# A nanobody interface with cystathionine beta-synthase

The target was cystathionine beta-synthase from Alphaproteobacteria: MRRHREKIDGFIAAVGSGGTLAGVALALRARNKDIKIALADPEGAALYSYYTSGELKSSGSSITEGIGQGRITANIADLEVDMAYQIPDSEALPYIFDLAEHEGMCLGGSSGINIAGAVRMAREMGPGHTIITVLADYGNRYQSKLFNPEFLRSKSLPTPAWLKHGQDIDITAVMEAEES

The starting nanobody was: QVQLVESGGGSVQAGGSLRLSCVASGDTSRLATMGWFRQAPGKEREGVAALRVRDGTPYYADSVKGRFTVSLDNAKNTVYLQMNSLKPEDTALYYCAATKARLRRNPFNFPAKYWGQGTQVTVSA

Folding the sequences together gives this model.
Amino acid sequence: MRRHREKIDGFIAAVGSGGTLAGVALALRARNKDIKIALADPEGAALYSYYTSGELKSSGSSITEGIGQGRITANIADLEVDMAYQIPDSEALPYIFDLAEHEGMCLGGSSGINIAGAVRMAREMGPGHTIITVLADYGNRYQSKLFNPEFLRSKSLPTPAWLKHGQDIDITAVMEAEES
Amino acid sequence: QVQLVESGGGSVQAGGSLRLSCVASGDTSRLATMGWFRQAPGKEREGVAALRVRDGTPYYADSVKGRFTVSLDNAKNTVYLQMNSLKPEDTALYYCAATKARLRRNPFNFPAKYWGQGTQVTVSA
Repeated sequence: MRRHREKIDGFIAAVGSGGTLAGVALALRARNKDIKIALADPEGAALYSYYTSGELKSSGSSITEGIGQGRITANIADLEVDMAYQIPDSEALPYIFDLAEHEGMCLGGSSGINIAGAVRMAREMGPGHTIITVLADYGNRYQSKLFNPEFLRSKSLPTPAWLKHGQDIDITAVMEAEES
Repeated sequence: QVQLVESGGGSVQAGGSLRLSCVASGDTSRLATMGWFRQAPGKEREGVAALRVRDGTPYYADSVKGRFTVSLDNAKNTVYLQMNSLKPEDTALYYCAATKARLRRNPFNFPAKYWGQGTQVTVSA
């Protein structure tokens, strides 16, 4: 029965204030020194360049909200990551729409970034690994952008045919956490 | 940006010792890793020794473990390479290198951003 408690091999998340990634990394590394901690950063945000080059470079081009830092906060000042991924909105959005359509989950943009990052991390680590991420926000707060087909098309972003602006997506929330 | 200046190179006989120094200047407050690479004539540049600035964790190439020691004097922004039991195979141009990148990886597999001009080490048989 205990075989289902395999060690967690990796954790990946985007950074809002940094407390979640830093706090989870500290706890996981205390239990397993070999764990891989990864950053999923929206394209245009600065933390990807910070971790891969040491330079904070930001364009502010992602439609996601509440993640993608332009500065180093106290929460992440000492945090090192093993891997970092730069995630475009076009890669993240299909995961959000697939979950809304097929699983009834109305999630926000940060969840799409985290899922796309986790998929990339899984590909890099190879089969037989357990990777954890966070589904941190609600999609119903993003009706003017994330769930607005005219806005998505204006940005040349993936837009599912079933999506109508102002459509009431009758989905029970699966997880809710706010990062400031 | 960051300037790196090496010193301490020279000629020694096999079995001898040398101590290299590298002084970092400029915007050094965010350097994450400092260390040493070397390049012998006709060969690719290879990592020798490095350390993380935050906690002093050292990294060594297998060919130098037990013979070389890397250390850091934070007050002087200086990284040292103590080279003992030198062999003719250690003959190379030794470069100081540094990065601000914060990836928790073997620094020899991640290109450093800042490089010194190099100091020659020659070990005669």

The site comprised the target's helical Tyr50 to Ser53, the loop from Ala77 to Val81, the strand from Asp82 to Ala84, and neighbouring residues. Numbering is sequential along each chain and follows no antibody scheme. All structures and outcomes came from computational prediction, not from an assay. Each step changed the nanobody and was compared with the reference, the best design up to that point.

## CDR2 and the centre of CDR3

The first step changed arginine 52 to threonine and arginine 102 to aspartate. Arg52 (CDR2) had formed a salt bridge with target Glu80, while Arg102 (CDR3) had lain against target Tyr50 and Tyr51. The mutant was predicted to bind less avidly than the reference. No reliable pose emerged, perhaps because removing positive charge suited this acidic site poorly.

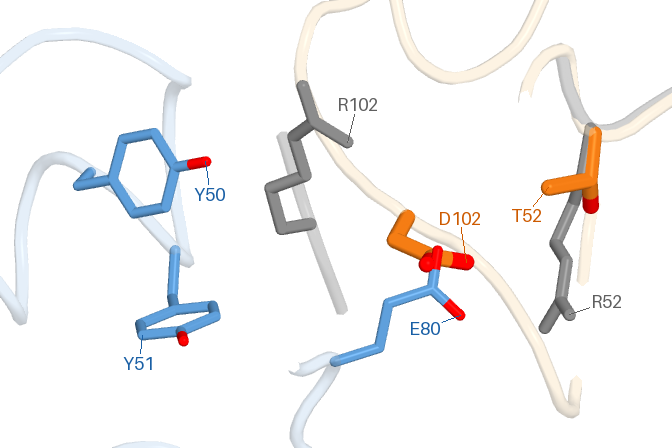
Arginine 52 to threonine and arginine 102 to aspartate, overlaid on the earlier pose, with old side chains gray, new ones orange and target Tyr50, Tyr51 and Glu80 blue. Dashes in these pictures mark polar contacts in a single prediction; the description keeps to bonds found in a majority of the models.

Next came leucine 31 to arginine and leucine 103 to isoleucine. Leu31 (CDR1) had no steady contact, whereas Leu103 (CDR3) rested on target Tyr51, Thr52, Val81 and Met83. The pair was a predicted loss for binding. Its placement was uncertain, leaving the cause unresolved.

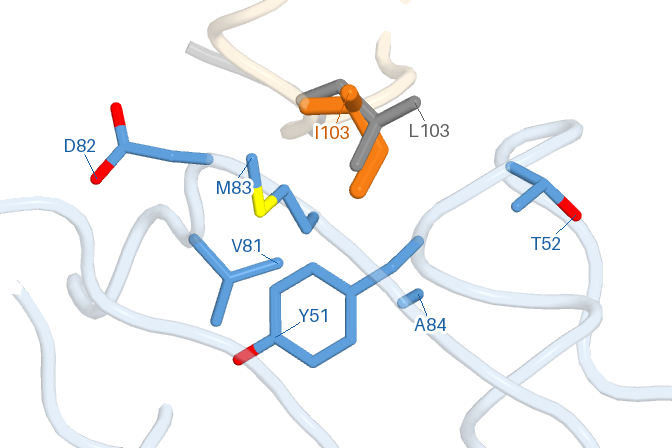
Leucine 103 to isoleucine, with target Tyr51, Thr52 and Val81 to Ala84.

Arginine 54 to leucine, at a CDR2 residue paired with target Glu80, was combined with leucine 103 to tyrosine. Computed binding improved, and this became the reference. Leu54 made no lasting contact, Tyr103 packed against target Thr52, Val81 and Met83, and nanobody Arg30 and Arg102 gained salt bridges to target Asp78. The larger ring may have filled this mostly nonpolar patch better, although neither change was isolated.

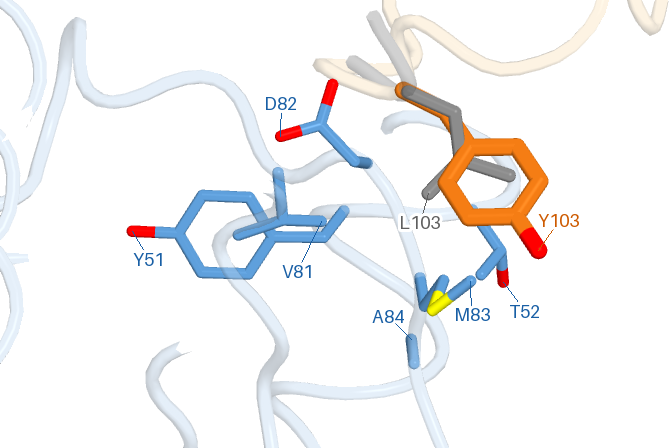
Leucine 103 to tyrosine, with target Tyr51, Thr52 and Val81 to Ala84.

## CDR1 and the CDR3 backbone

Alanine 32 to phenylalanine altered a CDR1 residue without a steady partner. The mutant was expected to bind more avidly and was carried forward. Phe32 lay against target Glu80, probably adding surface beyond alanine's reach. CDR3 also shifted: Ala101 moved from target Thr52 and Ser53 to Tyr50, and Arg102 lost a backbone hydrogen bond with target Tyr51.

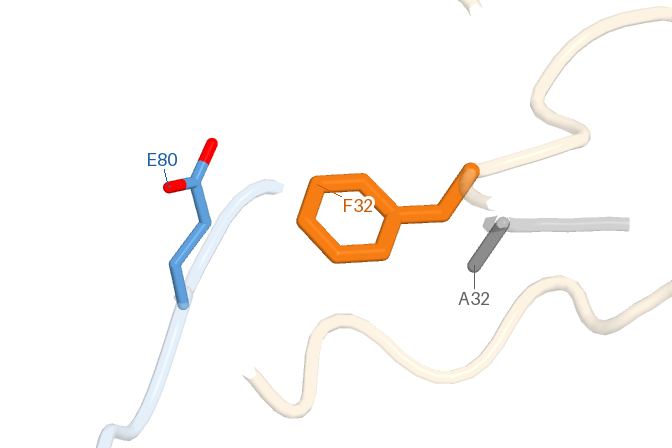
Alanine 32 to phenylalanine, with target Glu80.

Lysine 100 to proline changed a CDR3 residue whose backbone now hydrogen-bonded to target Tyr50. It was a large predicted loss, with no dependable pose. Proline lacks an amide hydrogen and restricts the backbone, either of which could have disturbed the loop.

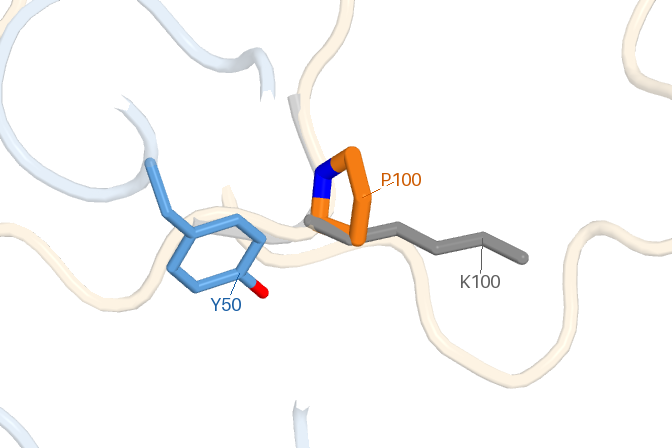
Lysine 100 to proline, overlaid on the earlier pose, with target Tyr50.

Arginine 30 to leucine accompanied arginine 104 to serine. Arg30 (CDR1) had engaged the target's Ala77 backbone and Asp78; Arg104 (CDR3) had formed salt bridges with target Glu80 and Asp82, despite lying near target Arg29. Computed binding fell sharply. The complex was poorly defined, plausibly because both charges facing the acidic stretch were gone.

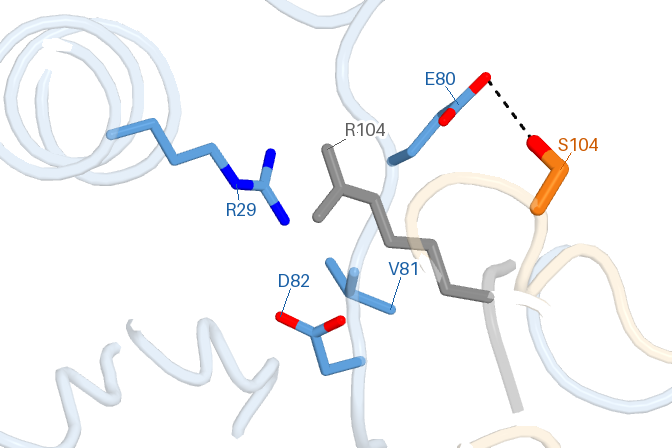
Arginine 104 to serine, with target Arg29 and Glu80 to Asp82.

Lysine 100 to proline returned alongside tyrosine 103 to isoleucine, replacing the residues on target Tyr50 and the Val81–Met83 patch. This mutant was predicted to bind far less avidly and could not be placed reliably. Proline alone had been damaging, so isoleucine's contribution remained unknown.

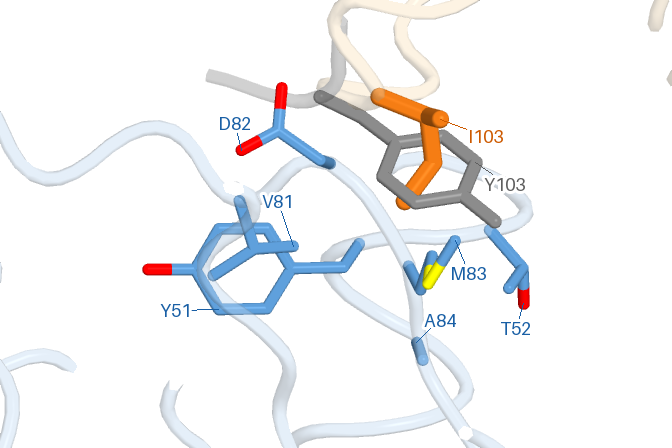
Tyrosine 103 to isoleucine, with target Tyr51, Thr52 and Val81 to Ala84.

## CDR3 between the helix and the strand

Arginine 102 to leucine was paired with proline 111 to valine. Arg102 had by now formed salt bridges with target Asp78 and Glu80, and Pro111 touched target Thr52 and Ser53. The pair was a large predicted loss. No clear pose resulted; lost charge pairing or a looser CDR3 could have been responsible.

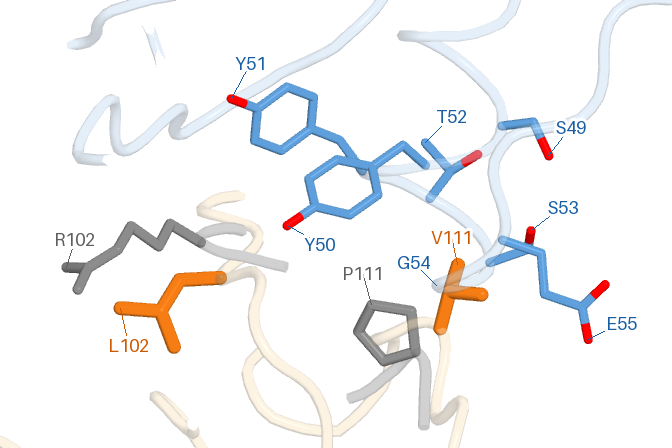
Arginine 102 to leucine and proline 111 to valine, overlaid on the earlier pose, with target Ser49 to Glu55.

Tyrosine 103 to phenylalanine and arginine 105 to tyrosine altered the ring on the Val81–Met83 patch and the salt-bridge partner of target Glu124. The computed outcome was strongly negative, and the binding geometry was uncertain. The missing hydroxyl, the missing charge or both may have mattered.

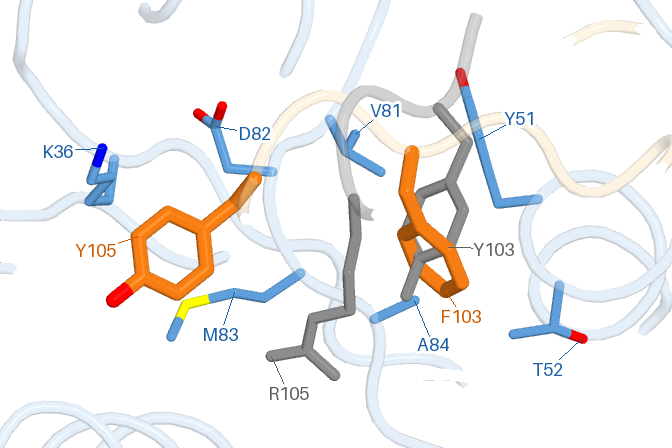
Tyrosine 103 to phenylalanine and arginine 105 to tyrosine, with target Lys36, Tyr51, Thr52 and Val81 to Ala84.

Alanine 101 to serine and lysine 113 to asparagine changed CDR3 residues resting on target Tyr50 and Gly54, respectively. The mutant was expected to bind more avidly and became the reference. Both residues kept their packing and added hydrogen bonds to the target backbone, Ser101 at Tyr50 and Tyr51, and Asn113 at Gly54. Compact polar groups apparently suited this exposed backbone, though their separate contributions were unknown.

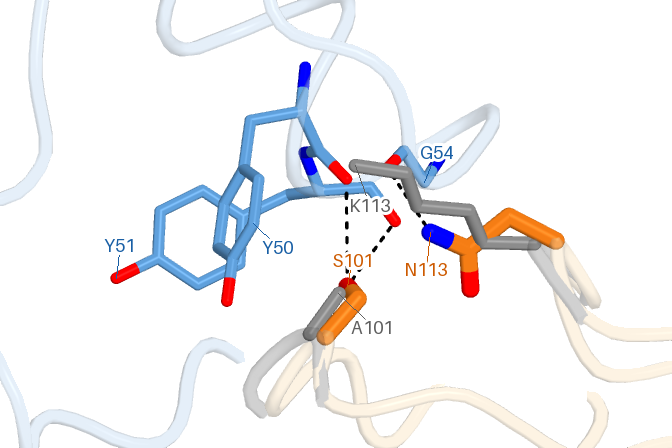
Alanine 101 to serine and lysine 113 to asparagine, with target Tyr50, Tyr51 and Gly54.

## The acidic loop and the adjoining patch

Arginine 102 to aspartate was combined with tyrosine 103 to asparagine. Arg102 had run along target Ala77 to Val81, and Tyr103 now also reached target Ala84. This was a large predicted loss, without a credible pose. Aspartate may have been repelled by target Asp78 and Glu80, while asparagine offered less packing surface.

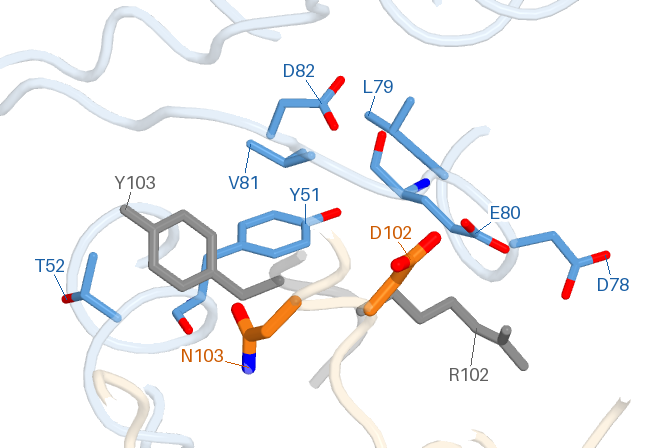
Arginine 102 to aspartate and tyrosine 103 to asparagine, overlaid on the earlier pose, with target Tyr51, Thr52 and Asp78 to Asp82.

Arginine 30 to serine and tyrosine 103 to isoleucine replaced a partner of target Asp78 and the ring on the patch. Computed binding declined steeply. No pose was well supported, possibly because a salt bridge and aromatic packing were removed together.

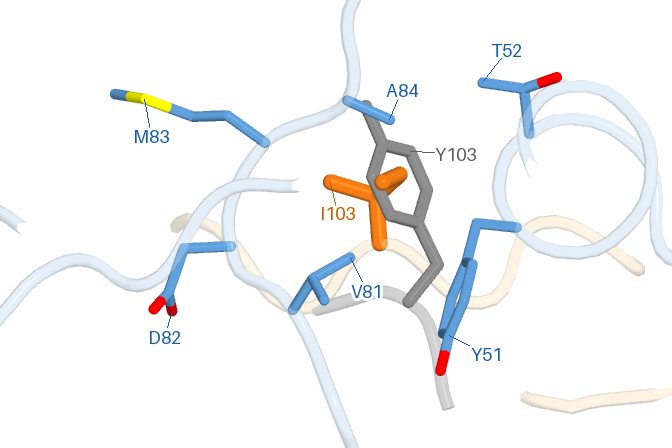
Tyrosine 103 to isoleucine, with target Tyr51, Thr52 and Val81 to Ala84.

Tyrosine 103 to asparagine was then made alone, at the residue spanning target Tyr51, Thr52, Val81, Met83 and Ala84. The mutant was predicted to bind far less avidly. Asn103 still touched target Tyr51 and Val81 and hydrogen-bonded to the Tyr51 backbone, but no longer packed against the others. The new bond apparently could not compensate for the ring's coverage.

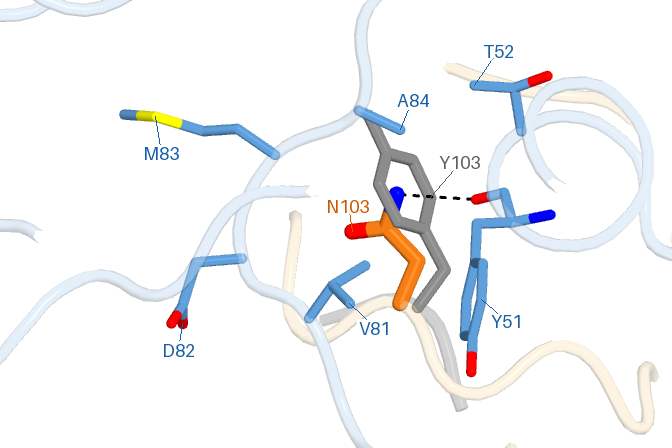
Tyrosine 103 to asparagine, with target Tyr51, Thr52 and Val81 to Ala84.

Serine 101 to isoleucine and arginine 104 to aspartate changed the hydrogen-bond partner of target Tyr50 and Tyr51 and the counter-charge to target Glu80 and Asp82. The pair was a large predicted loss and lacked a trustworthy pose. Isoleucine may have crowded the helix, and aspartate probably faced like charges.

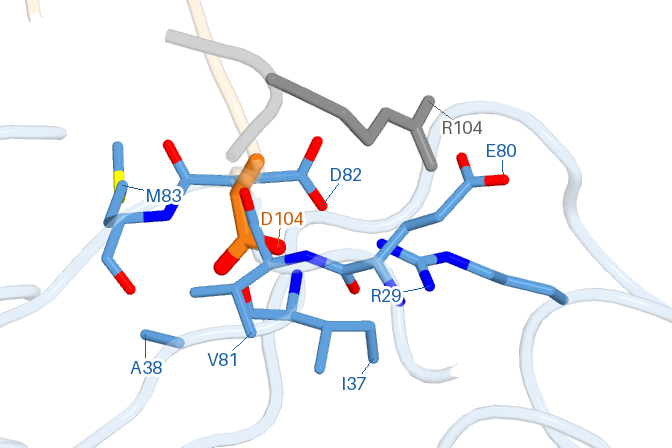
Arginine 104 to aspartate, overlaid on the earlier pose, with target Arg29, Ile37, Ala38 and Glu80 to Met83.

Phenylalanine 32 to leucine and serine 101 to glycine reduced the side chains against target Glu80 and Tyr50. The computed outcome was strongly negative, with placement again uncertain. Reduced packing, the lost hydroxyl and greater flexibility were all possible causes.

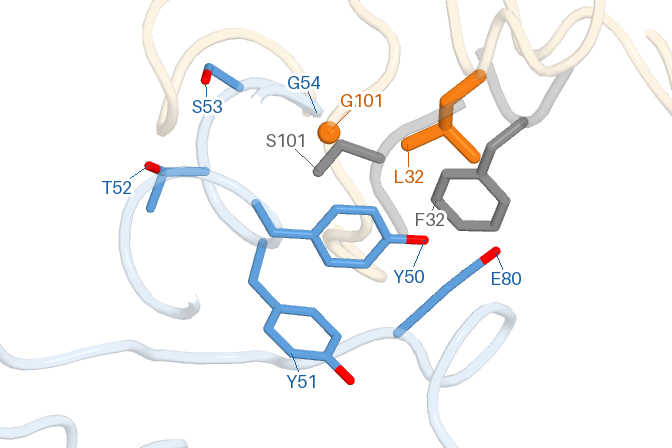
Phenylalanine 32 to leucine and serine 101 to glycine, with target Tyr50 to Gly54 and Glu80.

## Requirements of the site

The best design carried Phe32, Leu54, Ser101, Tyr103 and Asn113. It was predicted to bind far better than the starting nanobody, with a moderately confident interface.

Its sequence was: QVQLVESGGGSVQAGGSLRLSCVASGDTSRLFTMGWFRQAPGKEREGVAALRVLDGTPYYADSVKGRFTVSLDNAKNTVYLQMNSLKPEDTALYYCAATKSRYRRNPFNFPANYWGQGTQVTVSA

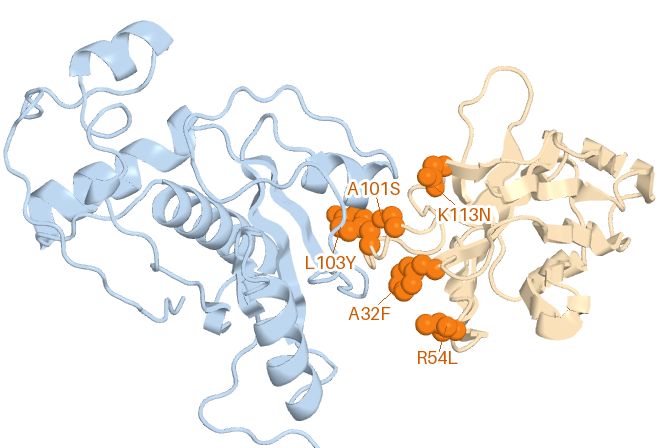
The final complex, with the target pale blue, the nanobody pale orange and side chains differing from the start as orange spheres.

The predictions favored tyrosine at nanobody position 103, covering the target's Val81–Met83 patch, and phenylalanine at 32 against target Glu80. They also favored compact polar residues at 101 and 113, facing the target backbone from Tyr50 to Gly54. Arginines at 30, 102, 104 and 105 lined the target's Asp78, Glu80, Asp82 and Glu124, with 102 and 104 also pairing with the target's Val81 backbone. Replacing these arginines was disfavored, although each was only tested alongside another change, and aspartate at 102 or 104 appeared poorly suited. The clearest changes to avoid, each predicted to be strongly damaging alone, were proline at 100 and asparagine at 103.